# Designing a nanobody against cytochrome b562

The target is cytochrome b562 from Flavobacterium: MKFVKFAVAIVAFLAFQNLQAQSATAKWAPLNEYHELLSKTFHPAEGGNLTPIKNSHDALVQKSEALDVTTMPADLKTSKAVENIAVLQKLTKKLSELITNRAPDVEIMRTFQNVHDVFHRIEESCNHPNR

The starting nanobody, numbered sequentially along its chain: DVQLVESGGGLVQAGGSLRLSCAASGFTFSTSPMYWGRQAPGKGREWVSGISGSGGSTAYASSVKGRFTISRDNAKNTLYLQMNNLKPEDTALYYCARFGLVDDGDEYDYWGQGTQVTVSS

Here is the predicted structure of the unmutated complex.
Amino acid sequence: MKFVKFAVAIVAFLAFQNLQAQSATAKWAPLNEYHELLSKTFHPAEGGNLTPIKNSHDALVQKSEALDVTTMPADLKTSKAVENIAVLQKLTKKLSELITNRAPDVEIMRTFQNVHDVFHRIEESCNHPNR
Amino acid sequence: DVQLVESGGGLVQAGGSLRLSCAASGFTFSTSPMYWGRQAPGKGREWVSGISGSGGSTAYASSVKGRFTISRDNAKNTLYLQMNNLKPEDTALYYCARFGLVDDGDEYDYWGQGTQVTVSS
Repeated sequence: MKFVKFAVAIVAFLAFQNLQAQSATAKWAPLNEYHELLSKTFHPAEGGNLTPIKNSHDALVQKSEALDVTTMPADLKTSKAVENIAVLQKLTKKLSELITNRAPDVEIMRTFQNVHDVFHRIEESCNHPNR
Repeated sequence: DVQLVESGGGLVQAGGSLRLSCAASGFTFSTSPMYWGRQAPGKGREWVSGISGSGGSTAYASSVKGRFTISRDNAKNTLYLQMNNLKPEDTALYYCARFGLVDDGDEYDYWGQGTQVTVSS
């Protein structure tokens, strides 16, 4: 329920204040592809189900590696967005390593929450280029 | 400097309820995500529940969803876990924890000493 309500609120909010964040994923296909897999795996994790990310962590790493800033549209390419893309790639790799090494679920959830938070920082950075 | 002090554990019959508290100091509580973990004897540490800094987003392990409620009081720097319909398998040492991320991507977390919950059948 919270994920569905959160997604509806995000769409309404983005339509008014954060259309540029939705625009960022529409303007740069690798970011959208990362976001789609992130959403599919993180929503179950919010309900305590880590199985989707445990089955898809390698794919998420591959999508993070596709975030090549040299292909990033210029109107999205702020210094903060570039910095946060590097952090996202580092944390996605760490998330995958934790899963591969069968770390406790609490450590996986911690890193996955941080991955999710950094992705939203990227979206915010693309919307506020002079901040 | 960071301190997390859990309380409210005890011995309770199956089906009963307990409310755990975690008093936090040494950091800006109101902007920090917080979570509860637990460790049963002879087992690894298990994630139980998490809550955003504002309290607007919560998450639960499937084993406790519907029975446990995480909450926070940012004015009192206190994290809570309401545990209802307790089962013997909920017997564990319960920890509150703080985790976060610095700008360069380094992660950190702090754990309390824990409070014991024992559920008898």

All structures and binding outcomes here are computed rather than measured.

## Candidate 1

The binder's Asp109, in CDR3, rests against the target's Arg110 and forms a salt bridge with it. Would Asp109 to Tyr disrupt binding?

Result: Yes, predicted binding is severely disrupted, and the starting design remains the incumbent. No reliable bound arrangement emerges, probably because a neutral ring cannot replace the charge pairing.

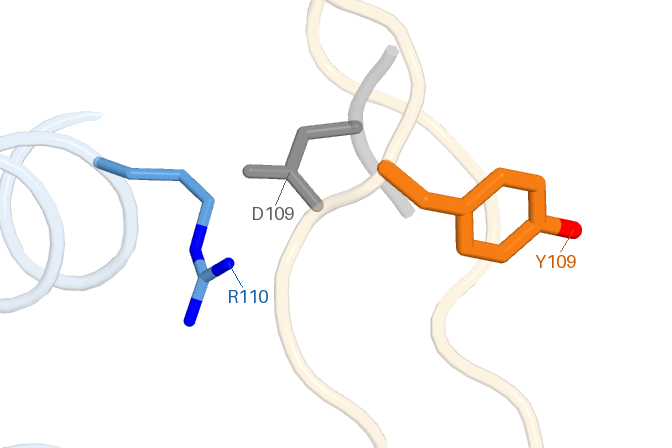
Asp109 to Tyr is overlaid on the incumbent's pose beside Arg110, with the old side chain gray, the new one orange and target residues blue. The close-ups each come from a single predicted structure, whose polar contacts are dashed; the text follows the consensus of the predictions, so the two can differ.

## Candidate 2

Glu107 in the binder's CDR3 forms salt bridges with the target's Lys94 and Arg110, hydrogen-bonds to Thr111 and Asn114, and lies against Leu91. Should Glu107 to Tyr be avoided?

Result: Yes, predicted binding drops sharply. The nanobody's placement becomes uncertain, suggesting that this polar network depends on the carboxylate.

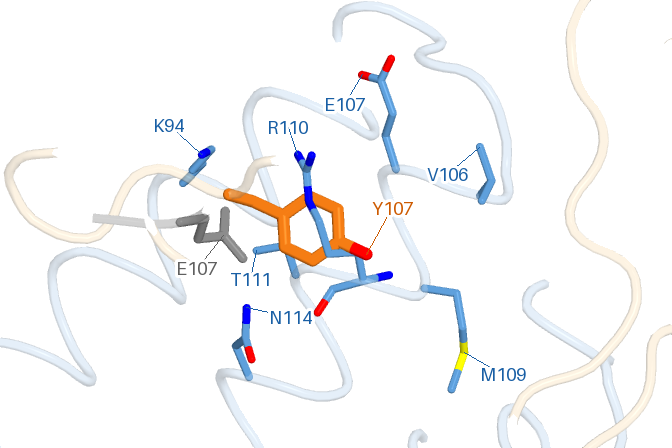
Glu107 to Tyr is overlaid on the incumbent's pose near the target's Lys94, Arg110, Thr111 and Asn114.

## Candidate 3

Leu101 in CDR3 contacts the target's Leu91 and Asn114. True or false: the Leu101 to Val variant binds less tightly than the incumbent?

Result: False; it is predicted to bind more tightly and becomes the incumbent. Val101 keeps the Asn114 contact, and the binder's neighboring Gly100 gains a backbone hydrogen bond to Asn114. The shorter side chain may let the loop settle closer to the helix.

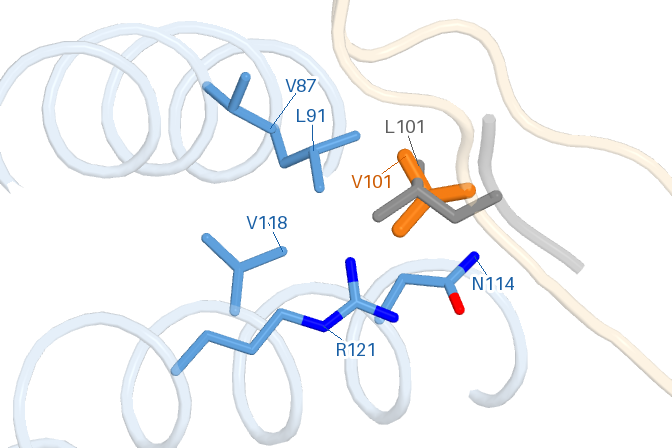
Leu101 to Val is shown with the target's Val87, Leu91, Asn114, Val118 and Arg121.

## Candidate 4

Consider again the binder's Glu107, which bridges the target's Lys94 and Arg110. Does Glu107 to Asp leave binding unchanged?

Result: No, computed binding falls steeply, with no dependable pose. Aspartate keeps the charge but is one carbon shorter, so reach appears to matter too.

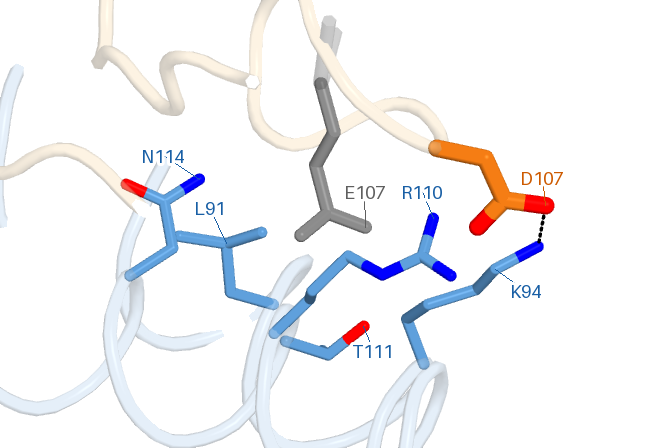
Glu107 to Asp is shown with the target's Leu91, Lys94, Arg110, Thr111 and Asn114.

## Candidate 5

Gly105 in CDR3 only grazes the target's Val87, Lys90 and Leu91. Does the Gly105 to Trp variant outperform the incumbent?

Result: No, it is predicted to underperform badly, and no convincing complex forms. The indole may not fit, or the loop may need glycine's backbone freedom.

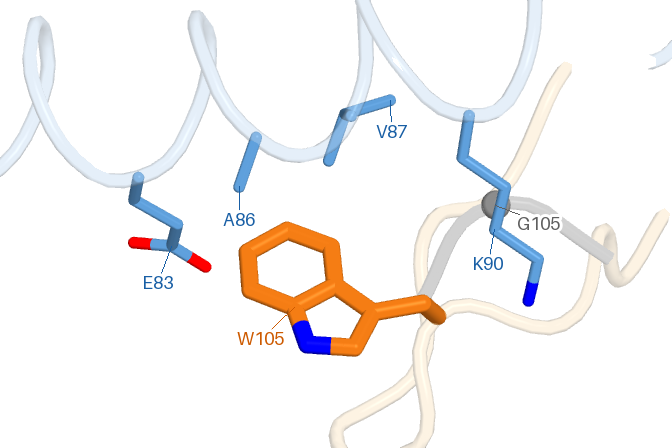
Gly105 to Trp is shown with the target's Glu83, Ala86, Val87 and Lys90.

## Candidate 6

Besides its polar bonds, the binder's Glu107 presses against the target's Leu91, Lys94 and Thr111. Which label fits Glu107 to Leu: beneficial, detrimental or neutral?

Result: Strongly detrimental in the prediction, with the binding geometry unresolved. Hydrophobic contact apparently cannot substitute for the salt bridges and hydrogen bonds.

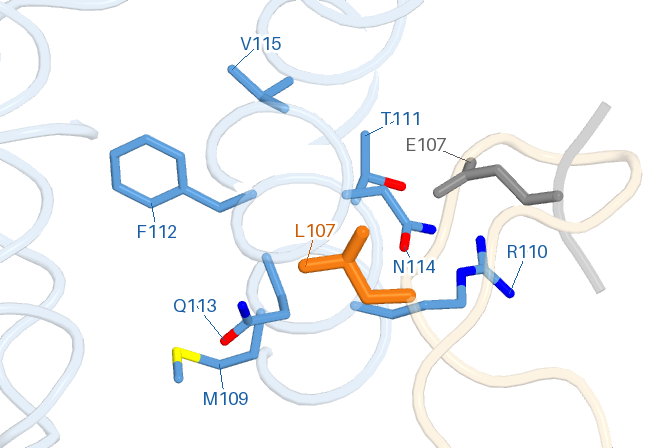
Glu107 to Leu is overlaid on the incumbent's pose near target residues including Arg110, Thr111 and Asn114.

## Candidate 7

Tyr35 in CDR1 touches and hydrogen-bonds to the target's Gln113. Would Tyr35 to Leu disrupt binding?

Result: No, it enhances predicted binding and joins Val101 in the incumbent. Leu35 has no lasting target contact, but in the binder's framework Ser62 and Lys65 now meet the target's Gly48 and Gly47, respectively. The binder's Tyr60 also regains a backbone hydrogen bond to Gly48 seen in the starting design. Removing the ring may let the framework sit closer.

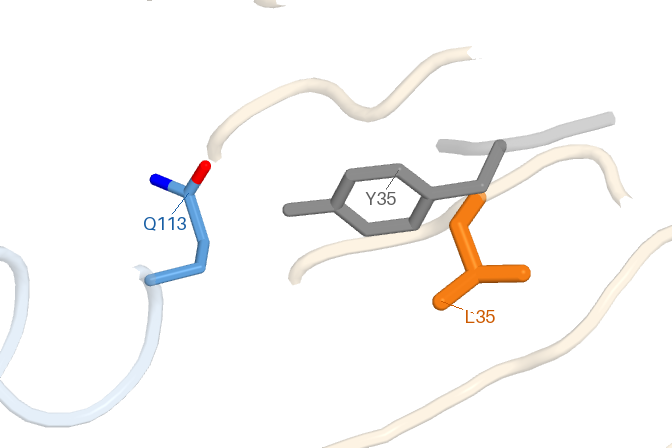
Tyr35 to Leu is shown with the target's Gln113.

## Candidate 8

Asp104 in CDR3 hydrogen-bonds through its backbone to the target's Lys90. Should Asp104 to Arg be avoided?

Result: Yes, modelled binding drops greatly. The backbone bond survives, but the binder's Ser62 loses contact with the target's Gly48. A positive charge near Lys90 may be repelled, shifting the nanobody.

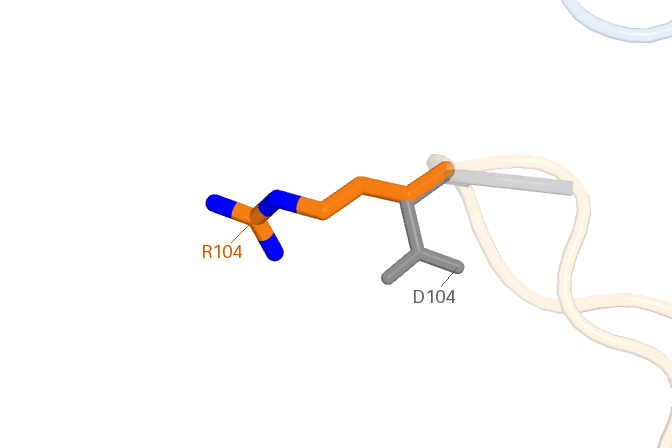
Asp104 to Arg is shown with no target residue near enough to draw.

## Candidate 9

In the incumbent, Glu107 still pairs with the target's Lys94 and Arg110. True or false: the Glu107 to Phe variant binds less tightly?

Result: True, it is predicted to bind far less tightly and finds no clear placement. As with tyrosine, aspartate and leucine, the likely cause is the loss of a negative charge held at glutamate's distance from the backbone.

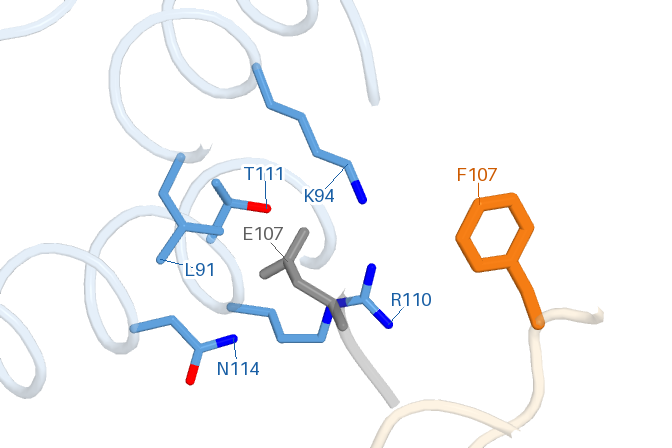
Glu107 to Phe is overlaid on the incumbent's pose near the target's Leu91, Lys94, Arg110, Thr111 and Asn114.

## Candidate 10

Phe99 in CDR3 lies against the target's Arg110, Gln113 and Asn114. Does Phe99 to Tyr leave binding unchanged?

Result: No, predicted binding goes down. Tyr99 touches the same residues, so the contacts do not explain the loss. Burying the added hydroxyl may carry a cost.

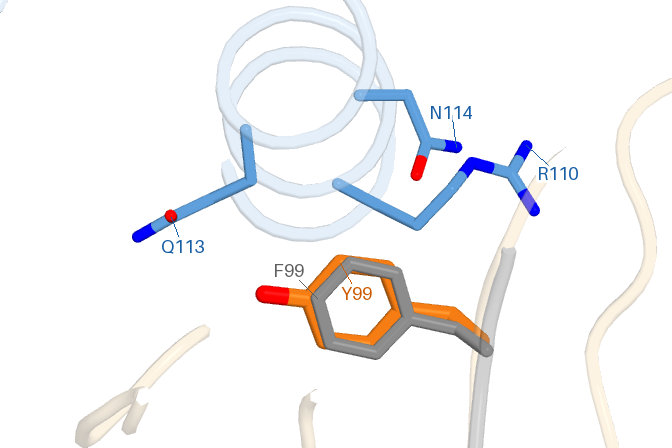
Phe99 to Tyr is shown with the target's Arg110, Gln113 and Asn114.

## Candidate 11

The incumbent retains Phe99 against the target's Arg110, Gln113 and Asn114. Does the Phe99 to Trp variant outperform it?

Result: No, it is computed to underperform by a wide margin. Trp99 keeps the Arg110 and Gln113 contacts but loses Asn114. Both larger aromatics fare worse, suggesting a space sized for phenylalanine.

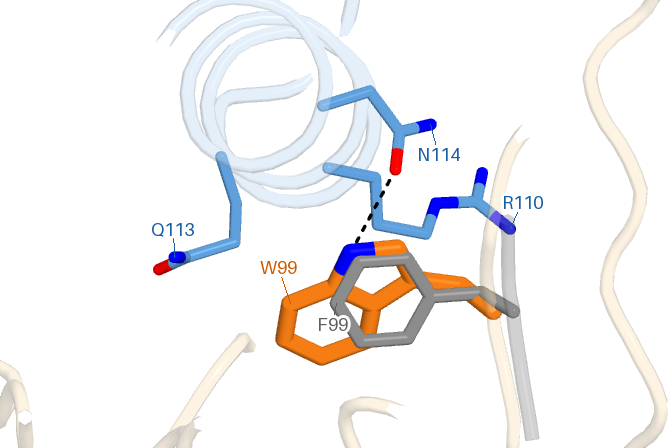
Phe99 to Trp is shown with the target's Arg110, Gln113 and Asn114.

## Candidate 12

Tyr108 in CDR3 just brushes the target's Arg110. Is Tyr108 to Gln beneficial, detrimental or neutral?

Result: Highly detrimental to predicted binding. Gln108 makes no persistent target contact, while the binder's Gly100 and Ser62 lose their respective links to the target's Asn114 and Gly48. The tyrosine ring may support the shape of CDR3.

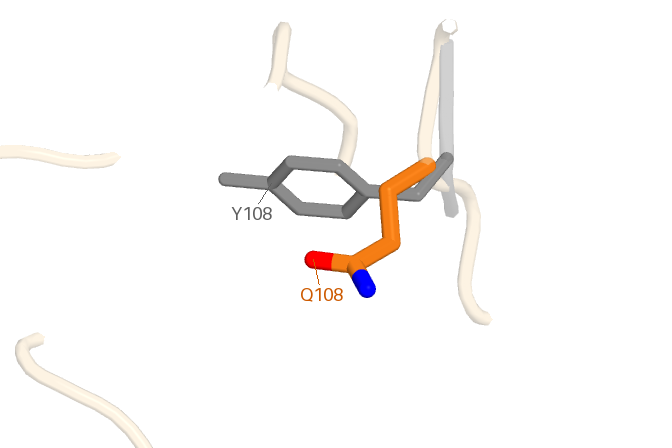
Tyr108 to Gln is shown with no target residue close enough to appear.

## Candidate 13

Pro33 in CDR1 has no consistent contact with the target. Would Pro33 to Ser disrupt binding?

Result: No, predicted binding improves, and the mutation is carried forward with Leu35 and Val101. Ser33 hydrogen-bonds to the target's Asp117. Its hydroxyl supplies a donor that proline lacks, which plausibly explains the gain.

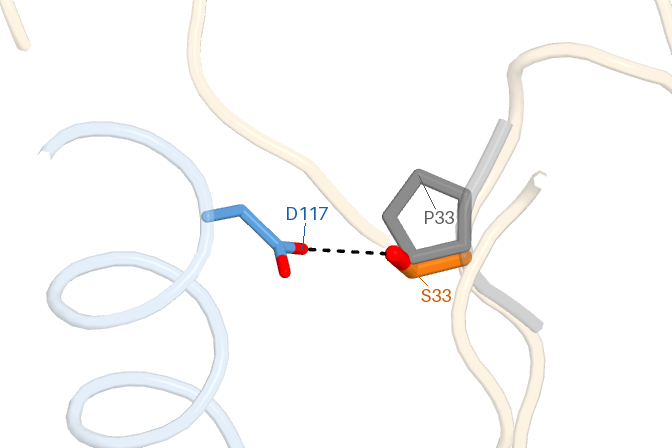
Pro33 to Ser is shown with the target's Asp117.

## Candidate 14

Ala59 in CDR2 sits against the target's Glu46. Should Ala59 to Lys be avoided?

Result: Yes, expected binding drops. Lys59 reaches the target's Phe42 and Gln113 as well as Glu46, but forms no salt bridge. The extra contact may not repay the cost of partly burying a charge.

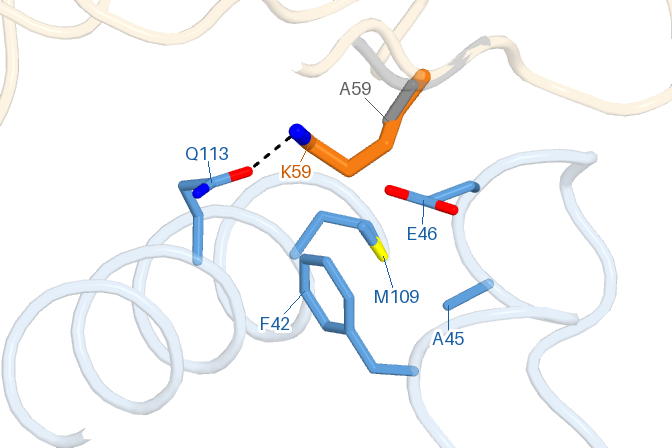
Ala59 to Lys is shown with the target's Phe42, Ala45, Glu46, Met109 and Gln113.

## Candidate 15

Thr58 in CDR2 makes only glancing contact with the target's Glu46. True or false: the Thr58 to Tyr variant binds less tightly than the incumbent?

Result: False; predicted binding is roughly equal, and the incumbent keeps Thr58. Tyr58 also just skims Glu46, so the side chain probably points away from the interface.

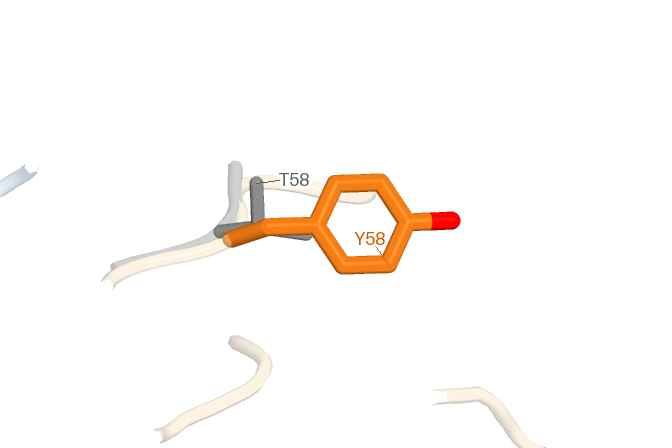
Thr58 to Tyr is shown with no target residue in drawing range.

## Candidate 16

The backbone of Gly100 in CDR3 hydrogen-bonds to the target's Asn114. Does Gly100 to Val leave binding unchanged?

Result: No, modelled binding falls drastically, and no trustworthy pose remains. A branched side chain probably obstructs the loop's close approach to the helix.

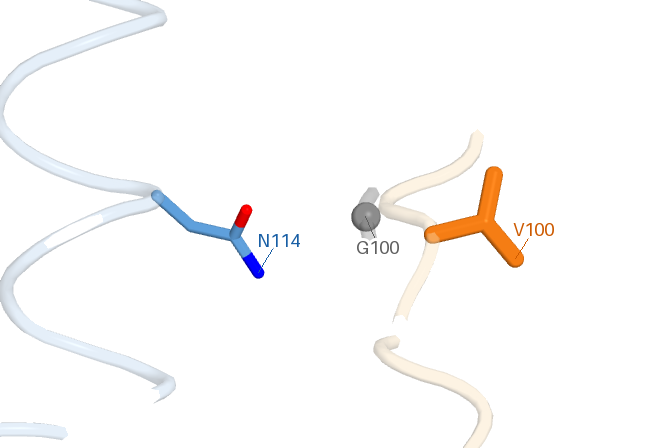
Gly100 to Val is shown with the target's Asn114.

## Candidate 17

The incumbent keeps Gly100 and its backbone bond to the target's Asn114. Does the Gly100 to Ala variant outperform it?

Result: No, it is predicted to underperform severely, again without a well-defined complex. Even a methyl group seems too much, whether because space is tight or because the backbone needs a shape that favors glycine.

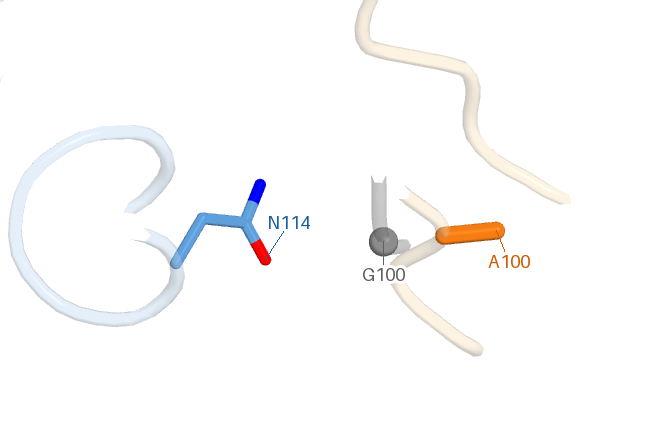
Gly100 to Ala is shown with the target's Asn114.

## What the target wants from a binder

The best design is candidate 13, combining Pro33 to Ser, Tyr35 to Leu and Leu101 to Val: DVQLVESGGGLVQAGGSLRLSCAASGFTFSTSSMLWGRQAPGKGREWVSGISGSGGSTAYASSVKGRFTISRDNAKNTLYLQMNNLKPEDTALYYCARFGVVDDGDEYDYWGQGTQVTVSS

It is predicted to bind far better than the starting design, with a confidently modelled interface.

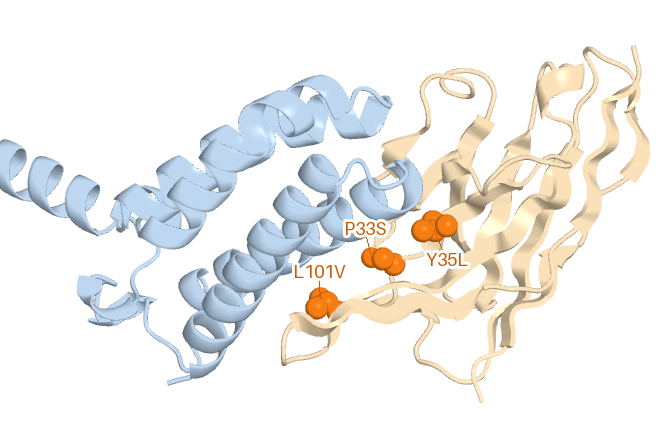
The final complex shows the target in pale blue and the binder in pale orange, with the side chains that differ from the start as orange spheres.

The predictions favor an acidic CDR3 facing the target's basic helical surface. The binder's Glu107 pairs with Lys94 and Arg110, and appears to need both its charge and its length. Its neighbors Asp109 and Asp106 pair with the target's Arg110 and Lys90, respectively, and aspartate is preferred over arginine at binder position 104.

Around the target's Gln113 and Asn114, they favor a close fit, with Phe99, Gly100 and Val101 in CDR3, probably supported by Tyr108. In CDR1, they favor a small hydrogen-bond donor, Ser33, facing the target's Asp117, and leucine over tyrosine at position 35. CDR2 and the adjoining framework meet the target from Glu46 to Gly48, while the binder's Trp47 and Trp111, neither varied here, cover the target's hydrophobic Val106.

The predictions argue against removing or reversing the tested CDR3 charges, shortening Glu107, stripping the ring from Tyr108, enlarging Phe99, Gly100 or Gly105, and placing lysine at binder position 59.